# Mutations in a minibinder against an Imm63 family immunity protein

The target was an Imm63 family immunity protein from the Chryseobacterium group.

Target sequence: MEKLNINDIQNIVENLIKKLPNKVDLSSFVTFGNQEDLAKPNIEIDGLQNLHFIIVERGNELERKITKNLDDLLYWIFDIITFRQALDYELQNRNENFDSRRIFFRKQEELLSLISIDWKEKKENEHKDILKHHPFRDKIQYKF

Starting binder sequence: MDLKKQLKKLVKYYEENKDLSKELSPKFEKKEKEFKSGSLSDKTLEELINTFQRYLKKLFAYPD

Backbone model:
Amino acid sequence: MEKLNINDIQNIVENLIKKLPNKVDLSSFVTFGNQEDLAKPNIEIDGLQNLHFIIVERGNELERKITKNLDDLLYWIFDIITFRQALDYELQNRNENFDSRRIFFRKQEELLSLISIDWKEKKENEHKDILKHHPFRDKIQYKF
Amino acid sequence: MDLKKQLKKLVKYYEENKDLSKELSPKFEKKEKEFKSGSLSDKTLEELINTFQRYLKKLFAYPD
């Protein structure tokens, strides 16, 4: 079996992006082996075929997530992409009477479902856990 | 995409949700001062966008 290389991962991501309804400038979200710093995620593969998701800001490593499972890495990448798209969508479709997370959470789950039903379910569970501690807080509007 | 416009969206989300965590508030305040400091390069705007998004993701994932 042929080893994964960084170009294989980039090609997979570029193909999965086509399932999303909005255009994605991939280089603005993540790099593939070429660290740009800027708190921008960079993907690396080590000599043991571990996949690294790395965030560096001003020379300081802030985060390094490591997995052997390509699906984990892809989820981390598309979590970032769909987060930005759902935020844009919520701002364009905002209901001032409701907690902004109502539209935001639902939209991110929907976007992920276009790629993987398992990713949608994973995000739904993450959002349910958030809401257990911080339920929606809808806004009160006075008429008059 | 206009980087300044994108950053303003993320800052707006922070302002609306900042009461969810006392731990993240000082980090946001420091970055907000950088945003308000005037003329910013595209590299600085890109860094701020990534940082604010990272903070918002933490804020939503681990609210206090």
């Amino acid at each position: 079996m042929e080893k994964l290389n960084i170009n294989d991962i980039q090609n997979i991501v570029e193909n999965l992006i086509k399932k999303l309804p909005n255009k994605v400038d991939l280089s603005s979200f993540v790099t593939f082996g070429n660290q740009e710093d800027l708190a921008k995620p960079n993907i690396e593969i080590d000599g043991l075929q571990n996949l690294h998701f790395i965030i560096v800001e001003r020379g300081n490593e802030l985060e390094r997530k490591i997995t052997k499972n390509l699906d984990d890495l892809l989820y981390w990448i598309f979590d970032i992409i769909t987060f930005r798209q759902a935020l844009d969508y919520e701002l364009q479709n905002r209901n001032e009477n409701f907690d902004s997370r109502r539209i935001f959470f639902r939209k991110q789950e929907e976007l992920l479902s276009l790629i993987s039903i398992d990713w949608k379910e994973k995000k739904e569970n993450e959002h349910k856990d958030i809401l257990k501690h911080h339920p929606f807080r809808d806004k009160i509007q006075y008429k008059f | 995409m206009d980087l300044k416009k994108q950053l303003k969206k993320l800052v707006k989300y922070y302002e609306e949700n900042k009461d969810l965590s006392k731990e993240l508030s000082p980090k946001f305040e420091k970055k907000e001062k950088e945003f308000k400091s005037g003329s910013l390069s595209d590299k600085t705007l890109e860094e701020l966008i990534n940082t604010f998004q990272r903070y918002l993701k933490k804020l939503f994932a681990y609210p206090d």

All structures and effects described here were predicted, and none rests on a binding measurement.

## L20->F

Binder L20, in the first helix, lay against target H134. Predicted binding by the L20->F mutant resembled that of the starting design, which remained the working design. The ring reached target R101 and R137 as well as H134, but the wider contact brought no clear benefit.

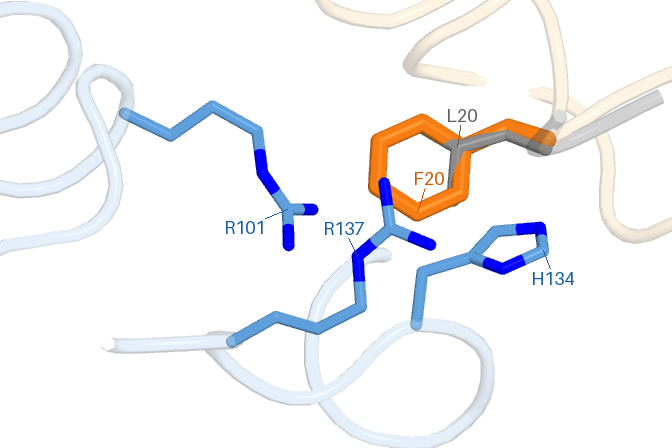
L20->F near target R101, H134 and R137, with the old side chain gray, the new one orange and target residues blue. Throughout, dashed lines are the polar contacts of just the one model drawn; the description keeps to bonds found in a majority of the models.

## Y13->H, F60->L and A61->W

Binder Y13 rested on target L87, E90 and L91 and hydrogen-bonded to E90. In the third helix, F60 touched target F83, R101 and F104, while A61 grazed I130. Under these mutations, predicted affinity went down. H13 and L60 kept their predecessors' partners, and W61 met target E126 and I130. The smaller side chains at 13 and 60 may have filled their sites less well, although no mutation was isolated.

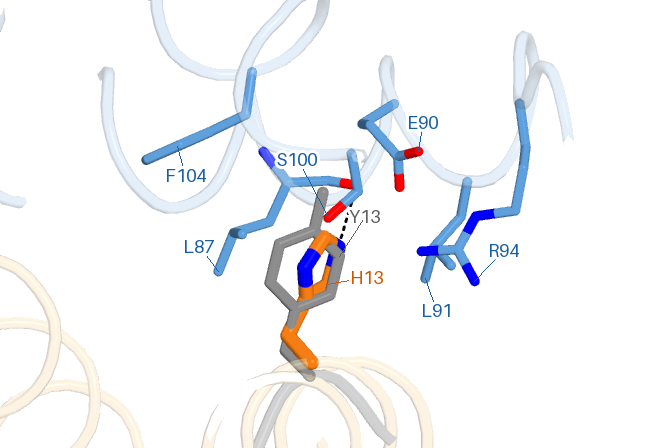
Y13->H among target L87, E90, L91 and F104.

## N17->F

Binder N17, in the first helix, only brushed target S100 and R101. The binder with N17->F was predicted to outbind the working design and replaced it. The phenylalanine lay against target D99, S100 and R101, and neighbouring binder E16 gained hydrogen bonds to target S100 and, through its own backbone, R137. The ring probably covered an underused surface and steadied this end of the helix.

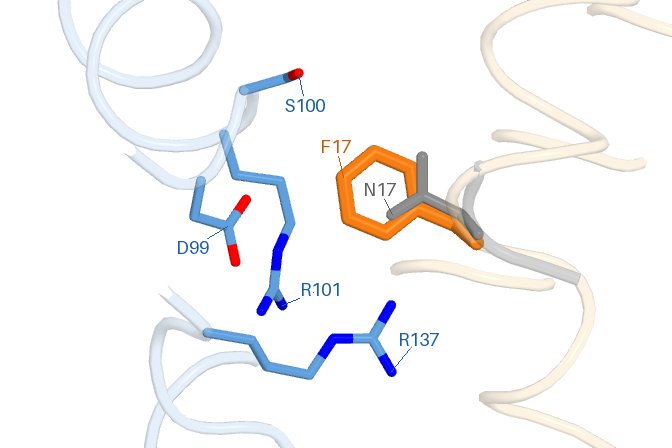
N17->F beside target D99, S100, R101 and R137.

## L10->W, E47->D and Q53->A

Binder L10 lightly touched target F83 and L87. In the third helix, E47 contacted target L38 and E57 and formed a salt bridge with R58, while Q53 leaned on target F83 and hydrogen-bonded to R84 and the I80 backbone. Modelling placed this mutant below the working design. W10 reached target R84, L87 and D88, and D47 kept the bridge. However, A53 made no hydrogen bonds and binder K9 lost its salt bridge to target D88, either of which could have contributed.

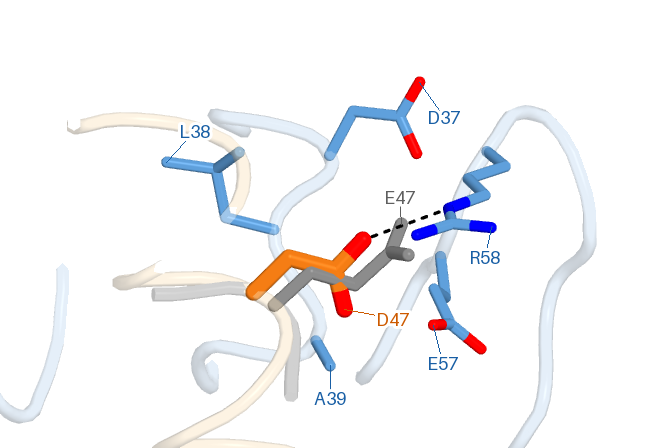
E47->D near target L38, E57 and R58.

## L10->M, E47->D and Q53->W

The same binder positions were changed: L10 near target L87, E47 paired with target R58, and Q53 bonded to target I80 and R84. When these mutations were introduced, predicted binding declined sharply. M10 made no lasting contact, and D47 again retained the bridge. W53 lay across target F83, R84 and L87 without hydrogen bonds, suggesting that bulk was a poor substitute for them, though the causes could not be separated.

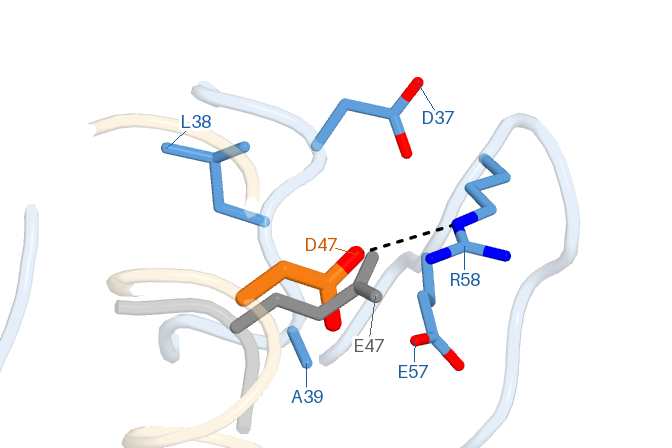
E47->D with target D37, L38, E57 and R58.

## Q6->R

Binder Q6, early in the first helix, hydrogen-bonded to target R84. Predicted binding by the Q6->R mutant trailed that of the working design. The arginine formed a salt bridge with target D88 but also lay against R84. Repulsion between the positive charges, together with the lost hydrogen bond, probably outweighed the new pairing.

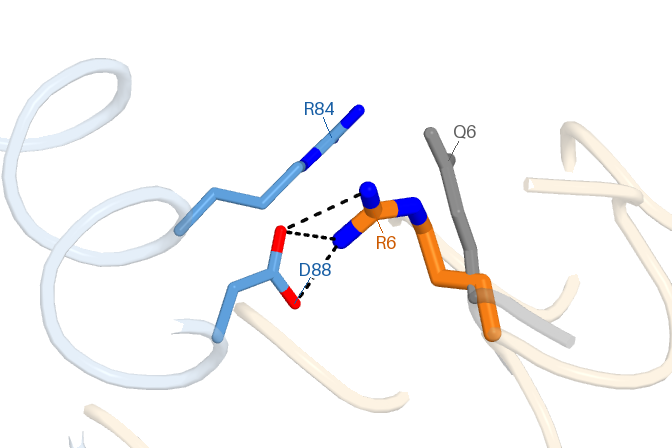
Q6->R beside target R84 and D88.

## E16->A, E47->N and P63->M

Binder E16 formed a salt bridge with target R94 and a hydrogen bond with S100. E47 paired with target R58, and P63, in the binder's tail, touched target H133. With these mutations, computed affinity fell steeply. A16 kept only its backbone bond to target R137, N47 hydrogen-bonded to target E57, and M63 had no stable partner. Removing both salt bridges at once was a plausible cause.

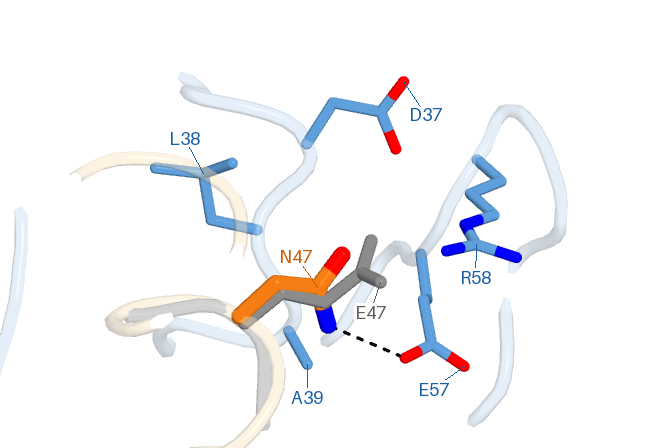
E47->N near target L38, E57 and R58.

## Y13->S

In the working design, binder Y13 covered target L87, E90, L91 and F104 and hydrogen-bonded to E90. The binder with Y13->S was predicted to underperform it. Serine only skimmed target L87, L91 and R94. It was apparently too short either to shield this largely hydrophobic patch or to reach E90.

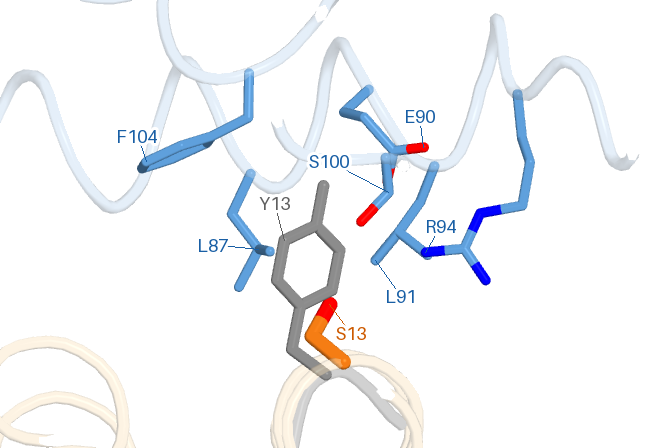
Y13->S among target L87, E90, L91, R94 and F104.

## Y13->E, E16->H and K57->N

Binder Y13 was bonded to target E90, and E16 to target R94. K57, in the third helix, touched target F83 and formed a salt bridge with D79. The predictions put this mutant far below the working design. E13 took over the pairing with target R94 and S100 but sat near the like-charged E90. H16 kept only its backbone bond, and N57 lost the D79 bridge. The relocated acid seemingly could not offset these combined losses.

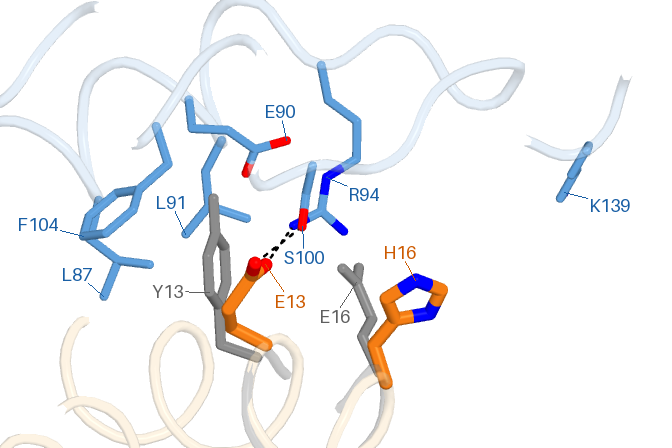
Y13->E and E16->H near target L87, E90, R94 and S100.

## F17->Y

Binder F17 lay against target D99, S100 and R101. When F17->Y was introduced, predicted binding held steady, and phenylalanine was retained. Tyrosine preserved those contacts and added hydrogen bonds to target D99 and the backbones of S100 and R101. These bonds may only have repaid the cost of taking the polar groups out of water, leaving the ring as the useful feature.

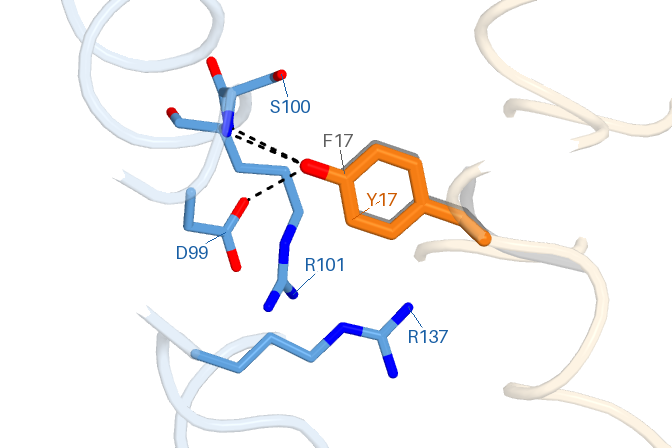
F17->Y beside target D99, S100 and R101.

## E16->R, K57->R and F60->Y

Binder E16 paired with target R94 and K57 with target D79, while F60 nestled among target F83, R101, F104, F105 and I130. Predicted binding by this mutant fell far short of the working design's. R16 faced the positive target residues R94 and K139, R57 kept its bridge, and Y60 lost contact with F105 and I130. Charge repulsion and a hydroxyl in a hydrophobic site were both possible causes.

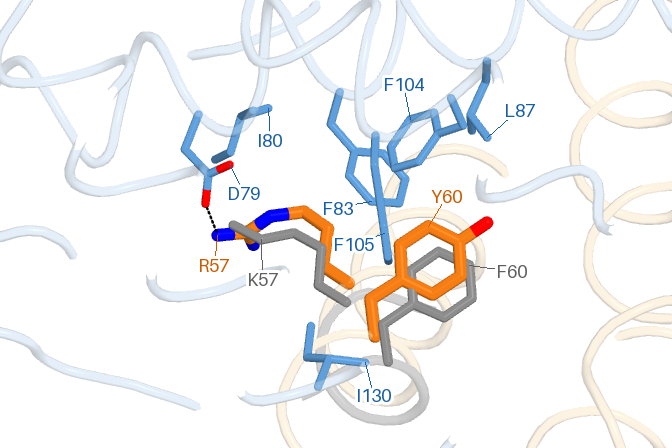
F60->Y and K57->R near target D79, F83, F104, F105 and I130.

## R54->F

Binder R54, in the third helix, lay over the target's strand residues I55 and L62 and formed a salt bridge with E63. Under R54->F, predicted affinity was about unchanged, and arginine was kept. Phenylalanine touched the same residues without the bridge. Either that charge pair contributed little or better hydrophobic contact compensated for it.

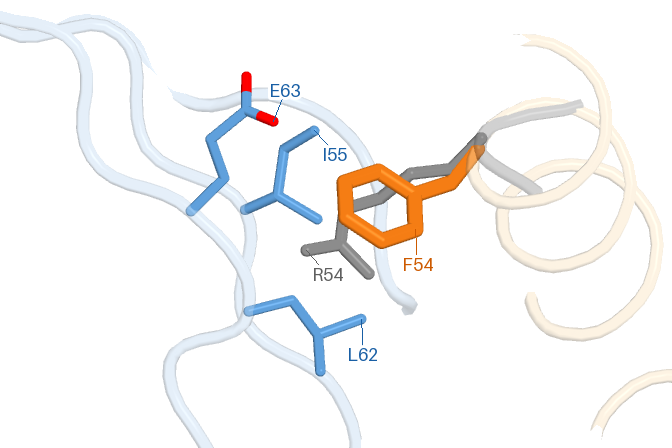
R54->F against target I55, L62 and E63.

## F17->L

The ring of binder F17 covered the target's D99 to R101 segment. The binder with F17->L was predicted to underperform the working design by a wide margin. Leucine held no steady contact, and binder E16 lost its hydrogen bonds to target S100 and R137. Hydrophobicity alone appeared insufficient where a flat, longer-reaching ring had fitted.

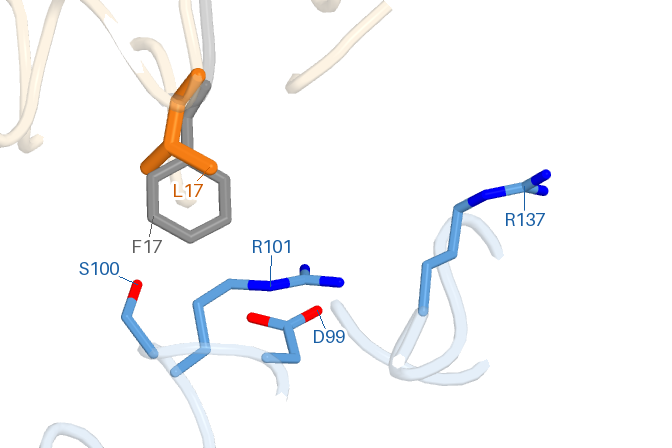
F17->L near target D99, S100, R101 and R137.

## E16->K

The side chain of binder E16 engaged target R94 and S100. Modelling ranked E16->K below the working design. Lysine kept the backbone bond to target R137 but lost both side-chain interactions and put a positive charge beside R94. This single change supported a preference for an acid here, consistent with the combined mutants that carried alanine, histidine or arginine.

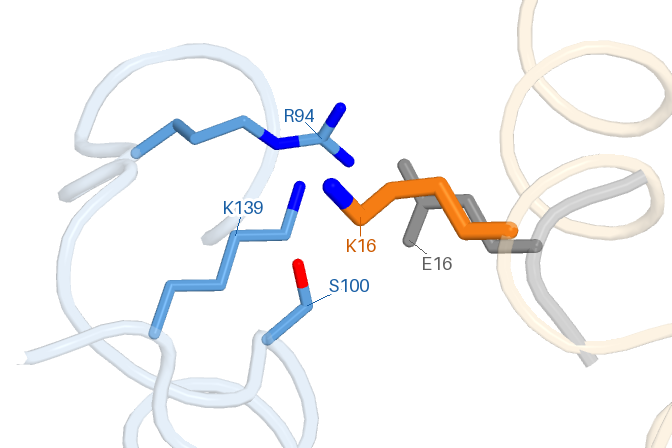
E16->K near target R94, S100 and K139.

## F17->A

Binder F17, resting on target D99, S100 and R101, was cut back to a methyl group. With F17->A, predicted binding declined markedly. Alanine made no persistent contact, and the hydrogen bonds from binder Y13 to target E90 and from binder E16 to target S100 disappeared. As the leucine mutant had suggested, the ring probably helped hold its neighbours in place.

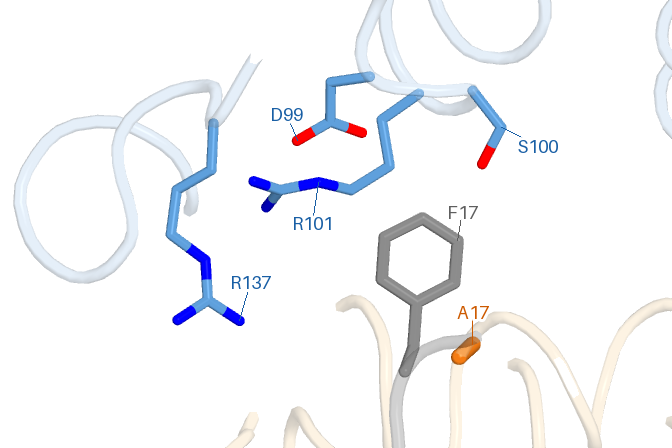
F17->A near target D99, S100 and R101.

## L20->F, F35->Y and Y55->L

Binder L20 touched target H134, whereas F35 in the second helix and Y55 in the third had no steady contact with the target. Predicted binding by this mutant surpassed that of the working design, and all three mutations were carried forward. F20 again met target R101, H134 and R137, while Y35 and L55 stayed off the interface. Because L20->F had been neutral before F17 was present, the gain could have reflected cooperation between those rings or changes within the binder. The contacts did not settle which.

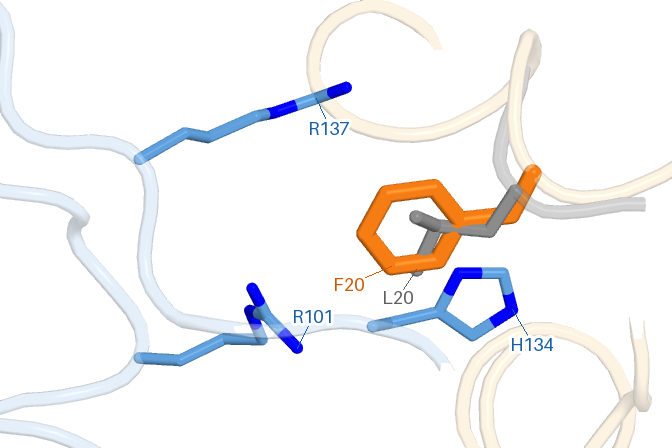
L20->F beside target R101, H134 and R137.

## E47->K, Q53->E and R54->W

In the binder's third helix, E47 paired with target R58, Q53 bonded to target I80 and R84, and R54 bonded to target E63 and the L62 backbone. Under these mutations, predicted affinity dropped steeply. K47 faced the like-charged R58, and E53 bridged to R84 but lost the I80 bond. W54 hydrogen-bonded to E63 but no longer touched target I55. Binder E16 also lost its bridge to target R94, so several disruptions may have added up.

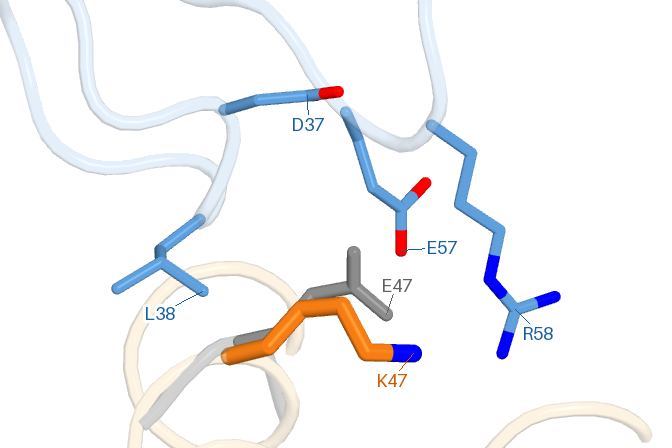
E47->K near target D37, L38, E57 and R58.

## Q53->E

Binder Q53 touched target F83 and hydrogen-bonded to R84 and the I80 backbone. The binder with Q53->E alone was predicted to bind less well than the working design. Glutamate formed a salt bridge with R84 but gave up the I80 bond. The likely reason was that glutamine's amide can donate a hydrogen bond to a backbone carbonyl, which a carboxylate cannot.

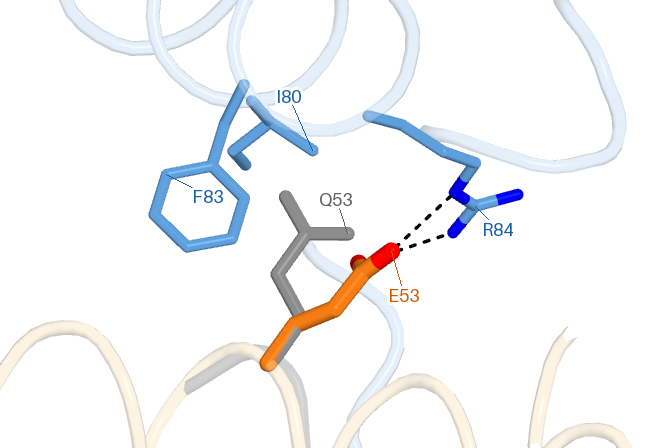
Q53->E beside target I80, F83 and R84.

## L10->F, Y13->K and E47->K

Binder L10 grazed target F83 and L87, Y13 covered the patch around target L87 and L91, and E47 paired with target R58. The predictions placed this mutant below the working design. F10 met target F83, R84 and L87. K13 bridged to target E90 but lay near the positive R94 and left L91 and F104, while K47 lost the R58 bridge. The losses at 13 and 47 may have outweighed any benefit at 10.

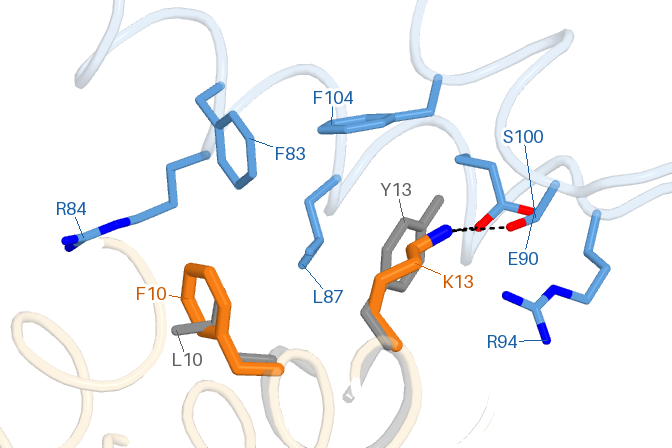
Y13->K and L10->F near target F83, R84, L87, E90 and R94.

## The final design and the target's preferences

The best design carried N17->F, L20->F, F35->Y and Y55->L. It was predicted to bind far better than the starting design, with a confidently modelled interface.

Final binder sequence: MDLKKQLKKLVKYYEEFKDFSKELSPKFEKKEKEYKSGSLSDKTLEELINTFQRLLKKLFAYPD

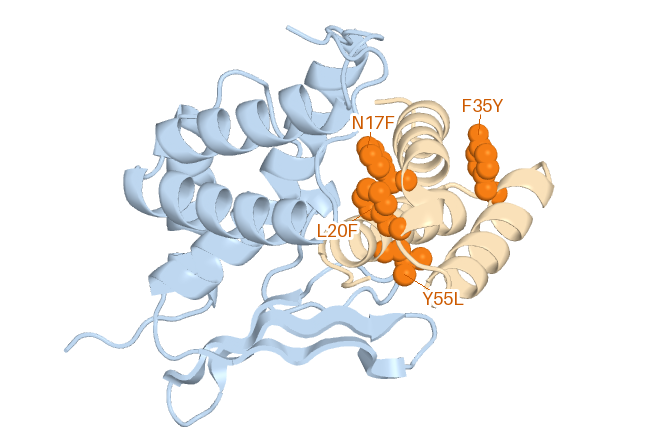
The final complex, with the target pale blue, the binder pale orange and side chains that differ from the start as orange spheres.

The predictions most clearly favored an aromatic ring at binder position 17, either phenylalanine or tyrosine, against target D99 to R101. Single mutants also supported tyrosine at 13 over target L87, L91 and F104, glutamate at 16 opposite target R94, and glutamine at 53 for the target's I80 backbone and R84. Position 54 accepted arginine or phenylalanine over target I55 and L62.

Evidence from combined mutations was less certain. It was consistent with keeping binder F60 in the hydrophobic site around target F83 and F104, E47 opposite target R58, and K57 opposite target D79. Binder F20, beside target H134 and R137, accompanied a predicted gain only together with Y35 and L55, in a design that already had F17.

The predictions disfavored small or aliphatic side chains at binder position 17, truncation at 13, and positive charges facing target R84 or R94. A new salt bridge was no assurance of better predicted binding: at binder positions 6 and 53, it came at the expense of a glutamine hydrogen bond, and the glutamine was preferred.